# Design review: a nanobody against TusA

TusA is a small bacterial sulfurtransferase, and the binder reviewed here was a 125-residue nanobody. All structures and outcomes were computed from models of the interface, not measured.

Target sequence: MSIDYTLDLRGESCPYPVIYTLETLRDMKKGELLQVIVDCPAAFRNVPEEVVKHGYTLAQEPVKKGQELFFYIIA

Starting nanobody: EVQLVESGGGLVQPGGSLTLSCAASGFSISNLVMAWYRQAPGKKRELVAGITGSHVTLYMDSVKGRFTISRDNAKNSVYLQMNSLRAEDTAVYYCATNLYSYSTSMINEEYYNLWGQGTLVTVSS

Here is the predicted structure of the unmutated complex.
């Protein structure tokens, strides 16, 4: 699947990574792919938990690069 | 009188760089979502990048890693650094914001109610 948008949340802490991710997904077209970048440890768990709770699907396993985690979420 | 004025467009070779500027007057950008859109001939206007007041950024995939949006609230300005330019980047680039809405969406074009006049970027050898 090709990425449609990249949301860069590095430097953001709880609860803002979840808030921005859900707001972006809400306004995307169904089936589009959002890449989300976080570097706050709380967001590593909270972002995937909340997007799944709201009915979205992770397209692949998160990718860790150093202190950063990359999520791939289907709108 | 409120307005956004873009500058910095021009002719550049493939692989080159340009910095676009967007100066706001008549209002403060400090808490506003700011965005760059572009429109190529015969195509719909499309989001290039957006930035929130807290510096959260959103990029369309085709520009990710090549373009950087930034803001300088003290200068009341927003910038788009464009590197590794390609012929496909040729377009009129617009700066946009929403002065009075509660929406935080960066993606929905209808969210934006103030637009600049645009600056032309041509990428050609």
């Amino acid at each position: 699947m090709s990425i449609d948008y990249t949301l860069d949340l590095r430097g953001e802490s709880c609860p803002y990574p979840v808030i921005y991710t859900l707001e972006t997904l809400r306004d995307m077209k169904k089936g589009e792919l959002l890449q989300v970048i976080v570097d706050c440890p709380a967001a590593f768990r909270n972002v995937p938990e909340e997007v799944v709770k709201h009915g979205y699907t992770l397209a692949q396993e998160p990718v860790k690069k150093g202190q950063e985690l990359f999520f791939y979420i289907i709108a | 009188e409120v307005q956004l004025v873009e500058s910095g467009g021009g002719l550049v070779q493939p692989g080159g760089s340009l910095t676009l500027s967007c100066a706001a007057s008549g209002f403060s950008i400090s808490n506003l979502v700011m965005a760059w859109y572009r429109q190529a001939p015969g195509k719909k206007r499309e989001l290039v990048a957006g930035i929130t007041g807290s510096h959260v950024t959103l990029y369309m995939d085709s520009v990710k890693g090549r373009f950087t949006i930034s803001r300088d609230n003290a200068k009341n300005s927003v910038y788009l650094q464009m590197n590794s330019l390609r012929a496909e980047d040729t377009a009129v680039y617009y700066c946009a914001t929403n002065l009075y809405s509660y929406s935080t969406s960066m993606i929905n074009e209808e969210y934006y109610n103030l637009w600049g006049q645009g600056t032309l970027v041509t990428v050609s050898s």

Numbering is sequential along each chain rather than by an antibody scheme. The site combined a target strand, Tyr5 to Asp8, with a helix bearing Tyr20, Glu23 and Asp27. At the start, the nanobody's CDR2 paired backbone to backbone with the strand, while CDR3 met the helix. Each variant was built on the best design so far, called the incumbent.

## Ile107Asn

Judged against the starting design, Ile107Asn greatly diminished predicted binding and was dropped. This CDR3 isoleucine had rested against target Tyr5 and Met28, whereas the asparagine variant could not be placed reliably. A polar amide probably suited that hydrophobic patch poorly.

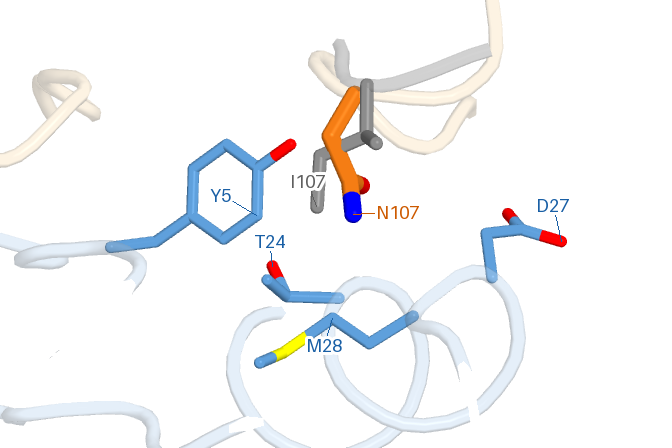
Ile107Asn, with the old side chain gray, the new one orange, and target Tyr5, Thr24, Asp27 and Met28 blue. Only one of the repeated predictions is pictured each time, with dashes for its possible hydrogen bonds; the text goes by what most predictions agree on, which may be fewer bonds.

## Asn108Leu

With Asn108Leu, the modelled complex seemed more tightly bound, and this variant became the incumbent. The CDR3 asparagine had made no lasting contact, but leucine lay against target Asp27, plausibly extending the packed surface along the helix.

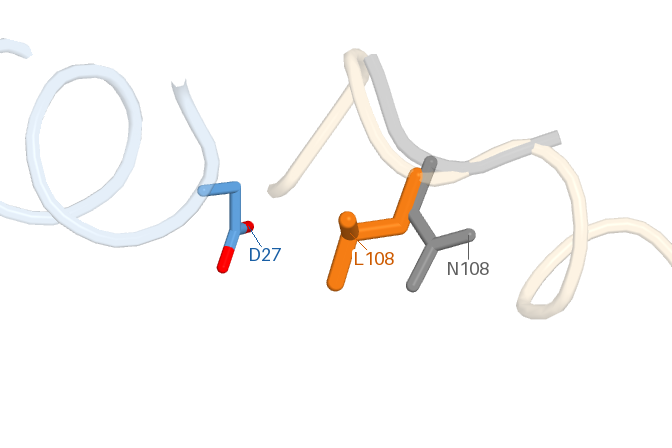
Asn108Leu beside target Asp27.

## Val56Ile

Once Val56Ile was made, the binder was predicted to grip more loosely than the incumbent, so valine stayed. Both residues at this CDR2 position touched target Leu9, Glu12 and Tyr20. The contacts did not explain the loss, though the extra methyl group may have crowded a snug fit.

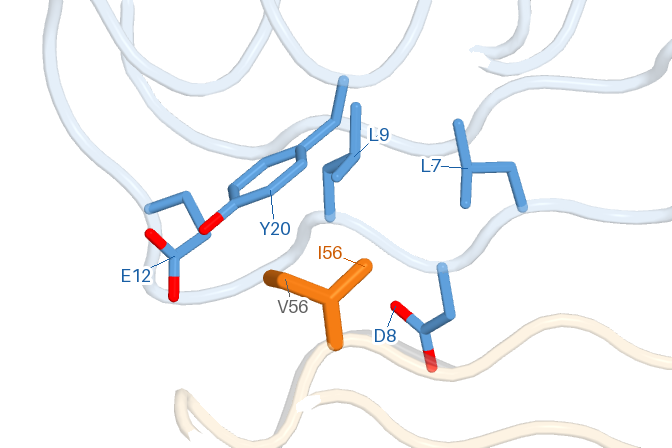
Val56Ile among target Leu9, Glu12 and Tyr20.

## Ser105Leu

Ser105Leu conferred much weaker predicted binding than the incumbent had and was discarded. The CDR3 serine had hydrogen-bonded to target Asp27, while leucine only grazed Glu23, Arg26 and Asp27. It apparently added bulk at a charged surface without replacing the bond.

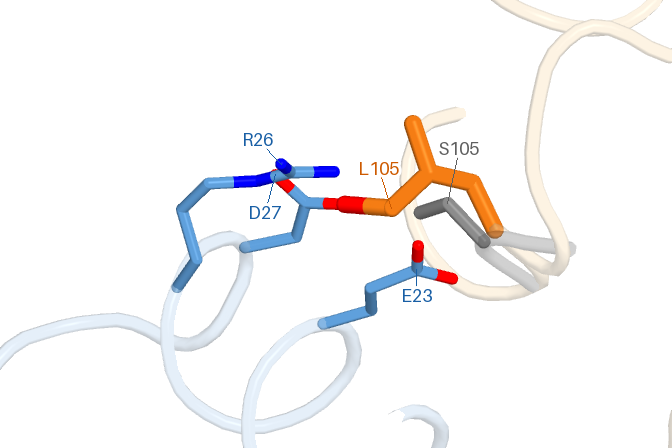
Ser105Leu near target Glu23, Arg26 and Asp27.

## Leu58Phe

With Leu58Phe, the complex seemed far more loosely bound in the model, and leucine was retained. It had nestled against target Tyr5 and Leu7, between the two CDR2 residues that paired with the strand. Phenylalanine left the binding arrangement uncertain, perhaps because its ring was too large for the space.

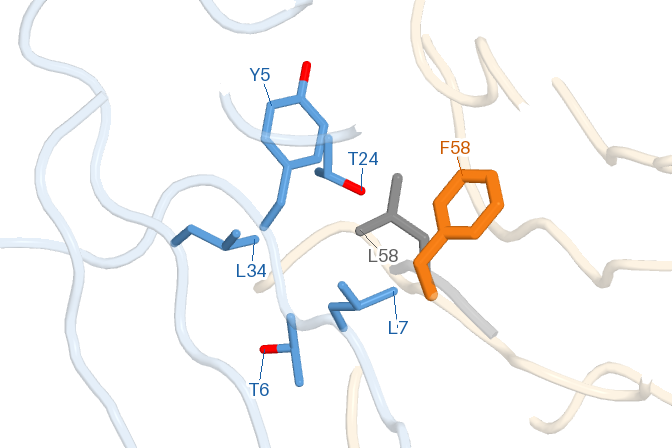
Leu58Phe with target Tyr5, Leu7, Thr24 and Leu34.

## Leu58Glu

After Leu58Glu, the binder was expected to hold far more loosely than the incumbent, and the change was rejected. Leucine's packing against target Tyr5 and Leu7 gave way to a complex with no dependable orientation. Burying a charge there was probably costly, so both shape and hydrophobicity seemed to matter.

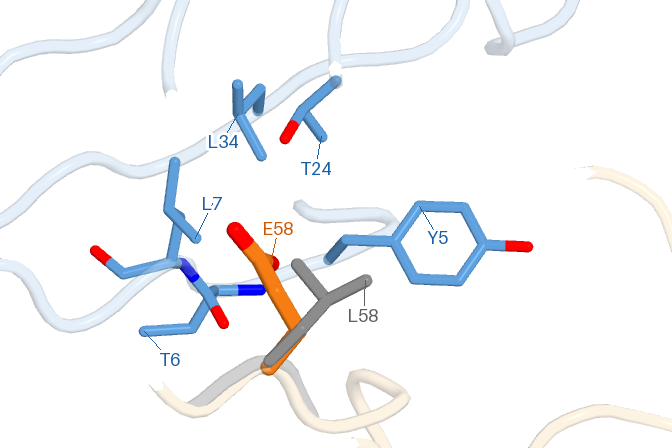
Leu58Glu laid onto the earlier design's pose, with target Tyr5, Leu7, Thr24 and Leu34.

## Ile107Gln

Compared with the incumbent, Ile107Gln sharply reduced computed binding and was set aside. The incumbent's isoleucine touched target Thr24 and Asp27 as well as Tyr5 and Met28. Glutamine, like asparagine, yielded no trustworthy placement, suggesting that a longer amide was no substitute for a hydrocarbon.

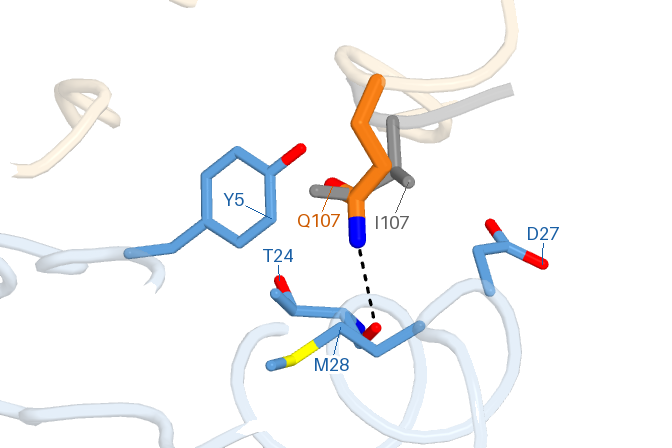
Ile107Gln with target Tyr5, Thr24, Asp27 and Met28.

## Ser105Asn

With Ser105Asn, the predicted complex seemed much looser, and the incumbent stood. Serine's hydrogen bond to target Asp27 dwindled to a glancing contact. Polarity alone appeared insufficient, perhaps because the amide could not reach a useful bonding geometry.

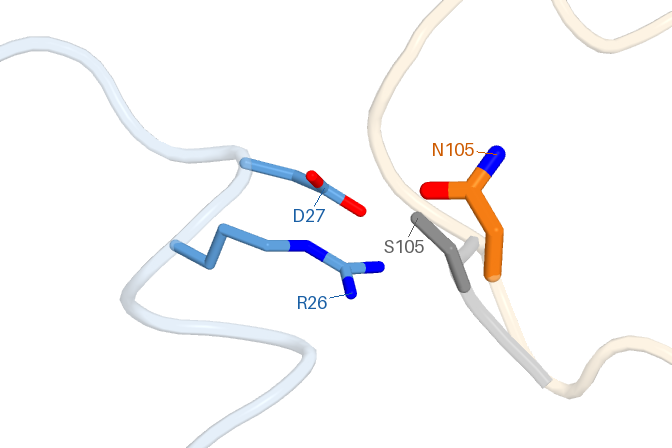
Ser105Asn near target Arg26 and Asp27.

## Ser105Arg

Once Ser105Arg was made, the modelled grip was about as tight as the incumbent's, and the change was not adopted. Arginine replaced the hydrogen bond to target Asp27 with a salt bridge. That pairing may have just offset the cost of accommodating a long, flexible side chain.

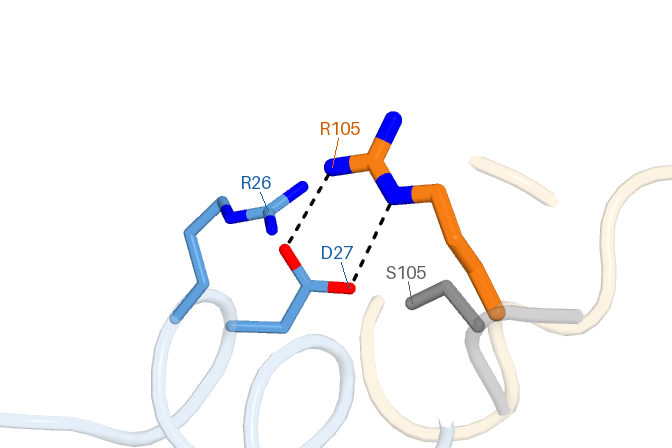
Ser105Arg near target Arg26 and Asp27.

## Leu108Asp

Judged against the incumbent, Leu108Asp conferred greatly diminished predicted binding, so leucine remained. Where leucine had leaned on target Asp27, aspartate brought one negative charge close to another. Repulsion probably compounded the loss of packing.

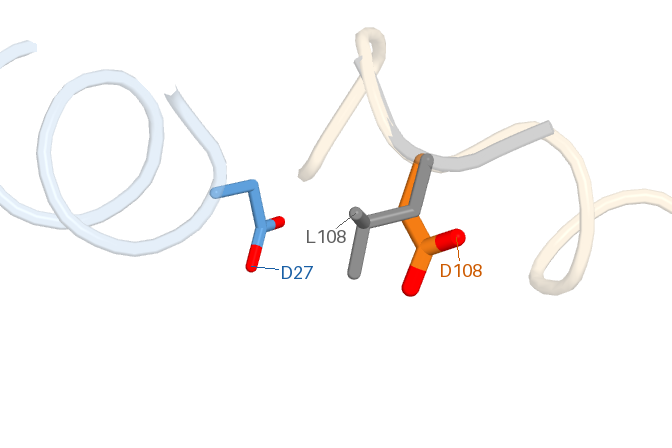
Leu108Asp beside target Asp27.

## Glu110Gly

With Glu110Gly, the computed complex seemed far more loosely bound, and the variant was dropped. The glutamate had no consistent partner on the target, yet with glycine the nanobody could not be positioned with confidence. The contacts offered no explanation, although glycine might have made CDR3 too flexible.

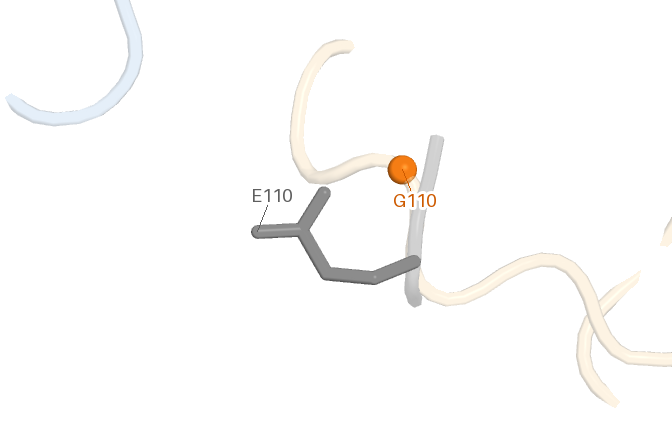
Glu110Gly, with no target residue close enough to be drawn.

## Ile107Ala

After Ile107Ala, the binder was predicted to grip much more loosely than the incumbent, and isoleucine stayed. Alanine still touched target Asp27 but lost Tyr5, Thr24 and Met28. Contacts gained between binder Leu47 and target Tyr5, and between binder Leu58 and target Thr24, did not compensate. The position seemed to need nonpolar bulk.

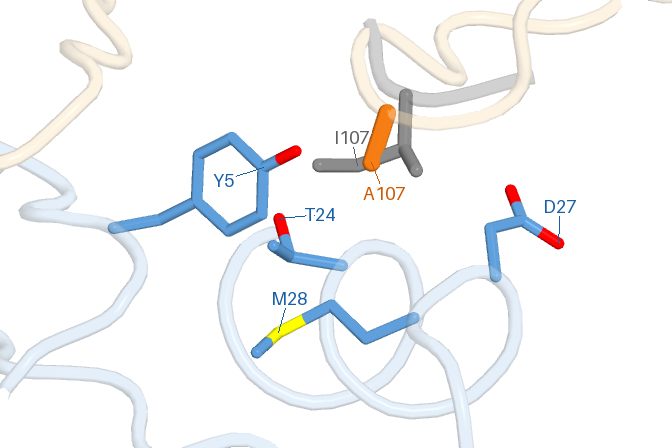
Ile107Ala with target Tyr5, Thr24, Asp27 and Met28.

## Ser54Met

Relative to the incumbent, Ser54Met left predicted binding essentially unchanged and was not carried forward. This CDR2 position traded a hydrogen bond to target Tyr20 for packing against Tyr16, apparently an even exchange.

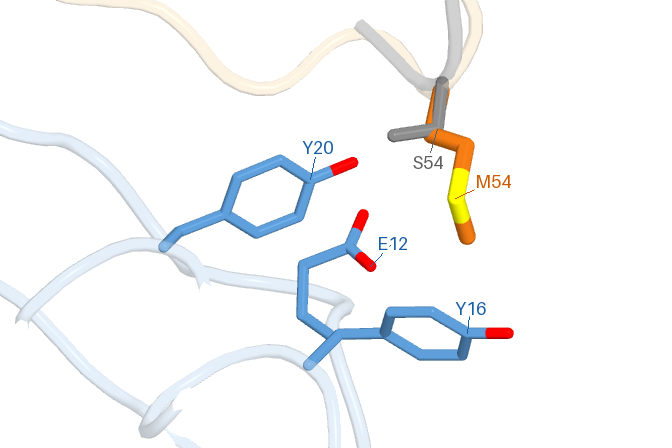
Ser54Met with target Glu12, Tyr16 and Tyr20.

## Thr57Pro

With Thr57Pro, the modelled complex seemed more loosely bound, so threonine was kept. Proline preserved a backbone hydrogen bond with target Asp8 and added packing against it, leaving the decline unexplained by contacts. Its rigid ring and missing amide hydrogen generally suit strands poorly, which may have mattered here.

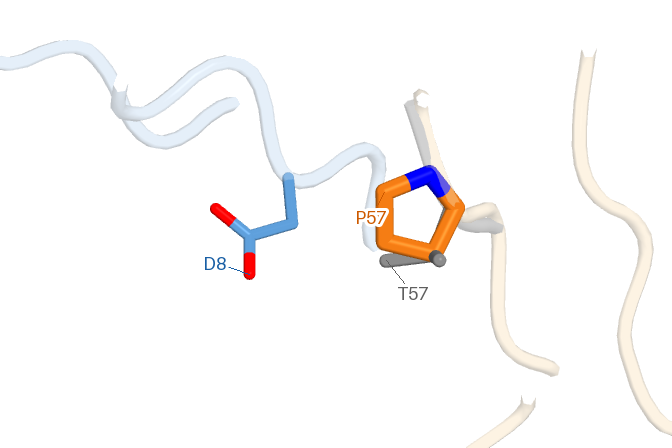
Thr57Pro beside target Asp8.

## Ser105Gly

Once Ser105Gly was made, the binder was expected to grip more tightly, and the change joined Asn108Leu in a new incumbent. Serine's bond to target Asp27 was replaced by one from the glycine backbone to target Glu23. Binder Tyr111 also gained hydrogen bonds to target Arg26 and Asp27 and settled against the latter. Removing the side chain may have let CDR3 fit the helix more closely.

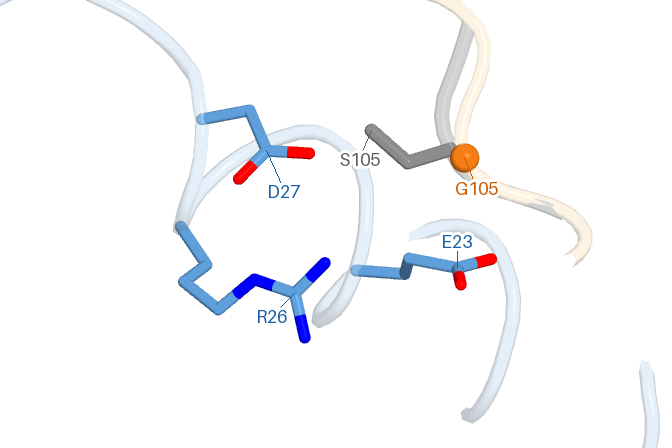
Ser105Gly near target Glu23, Arg26 and Asp27.

## Thr52Lys

Judged against that incumbent, Thr52Lys improved predicted binding and was carried forward. The CDR2 lysine kept threonine's contact with target Tyr20 and added a salt bridge to Glu23. Binder His55 gained packing against target Gly11 and hydrogen bonds to its backbone and to Glu12. Meanwhile, the bonds from binder Ser54 to target Tyr20 and binder Gly105 to target Glu23 disappeared. The charge pairing probably helped, but its share could not be separated from these shifts.

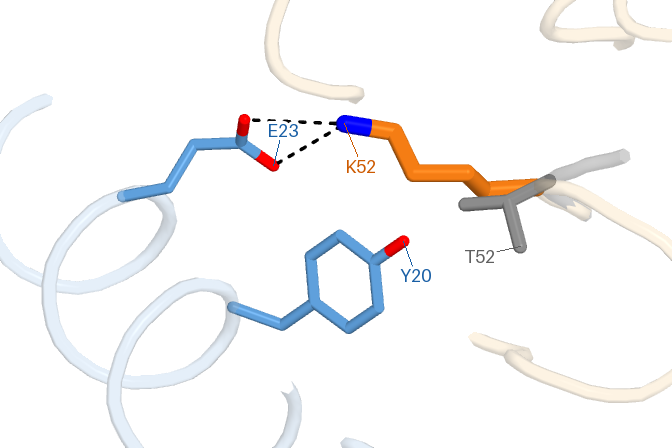
Thr52Lys with target Tyr20 and Glu23.

## Thr104Lys

With Thr104Lys, the predicted complex seemed about as tightly bound as before, and the incumbent stood. The CDR3 threonine had only brushed target Glu23, while lysine made a backbone hydrogen bond to target Arg26. The added charge formed no salt bridge, which may explain the lack of gain.

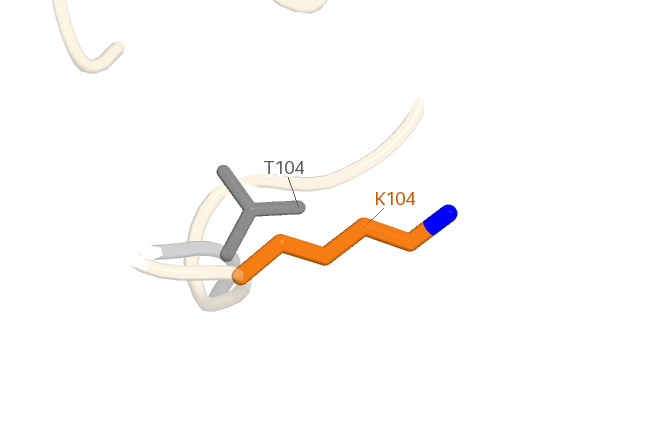
Thr104Lys, with no target residue close enough to be drawn.

## The resulting design: Thr52Lys + Ser105Gly + Asn108Leu

The best design carried Thr52Lys + Ser105Gly + Asn108Leu. Its predicted binding was far better than the starting nanobody's, and its interface was modelled with confidence.

Final sequence: EVQLVESGGGLVQPGGSLTLSCAASGFSISNLVMAWYRQAPGKKRELVAGIKGSHVTLYMDSVKGRFTISRDNAKNSVYLQMNSLRAEDTAVYYCATNLYSYSTGMILEEYYNLWGQGTLVTVSS

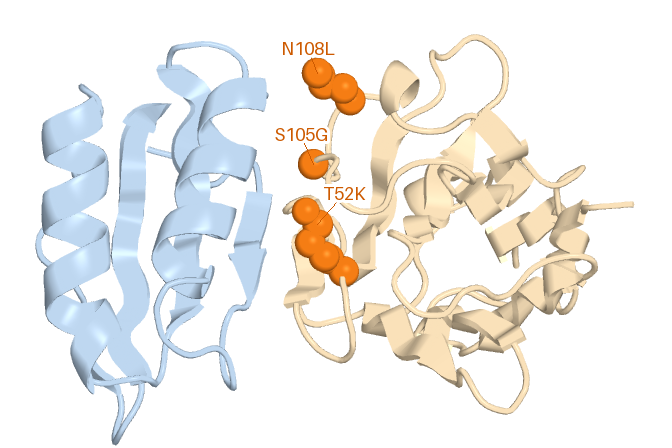
The whole final complex, with TusA pale blue, the nanobody pale orange and the side chains that differ from the start as orange spheres.

## What the predictions favored

Along the target strand, the favored design kept backbone pairing from binder Thr57, Tyr59 and Asp61 to target Asp8, Thr6 and Asp4 respectively, with framework Lys64 reaching target Thr6 and Gln35. Aliphatic side chains of well-matched size appeared to carry the packing: binder Val56, Leu58 and Ile107 outperformed every replacement tried.

Along the helix, the predictions favored lysine at binder position 52 opposite target Glu23, glycine at 105, and leucine at 108 against target Asp27. Binder His55 and Tyr111 supplied further hydrogen bonds, although neither was varied.

The predictions argued against extra bulk at binder position 56, proline at 57, an aromatic ring or acid at 58, small or polar residues at 107, and an acid at 108. They also disfavored leucine or asparagine at 105, and glycine at 110, even though that position made no steady contact with TusA.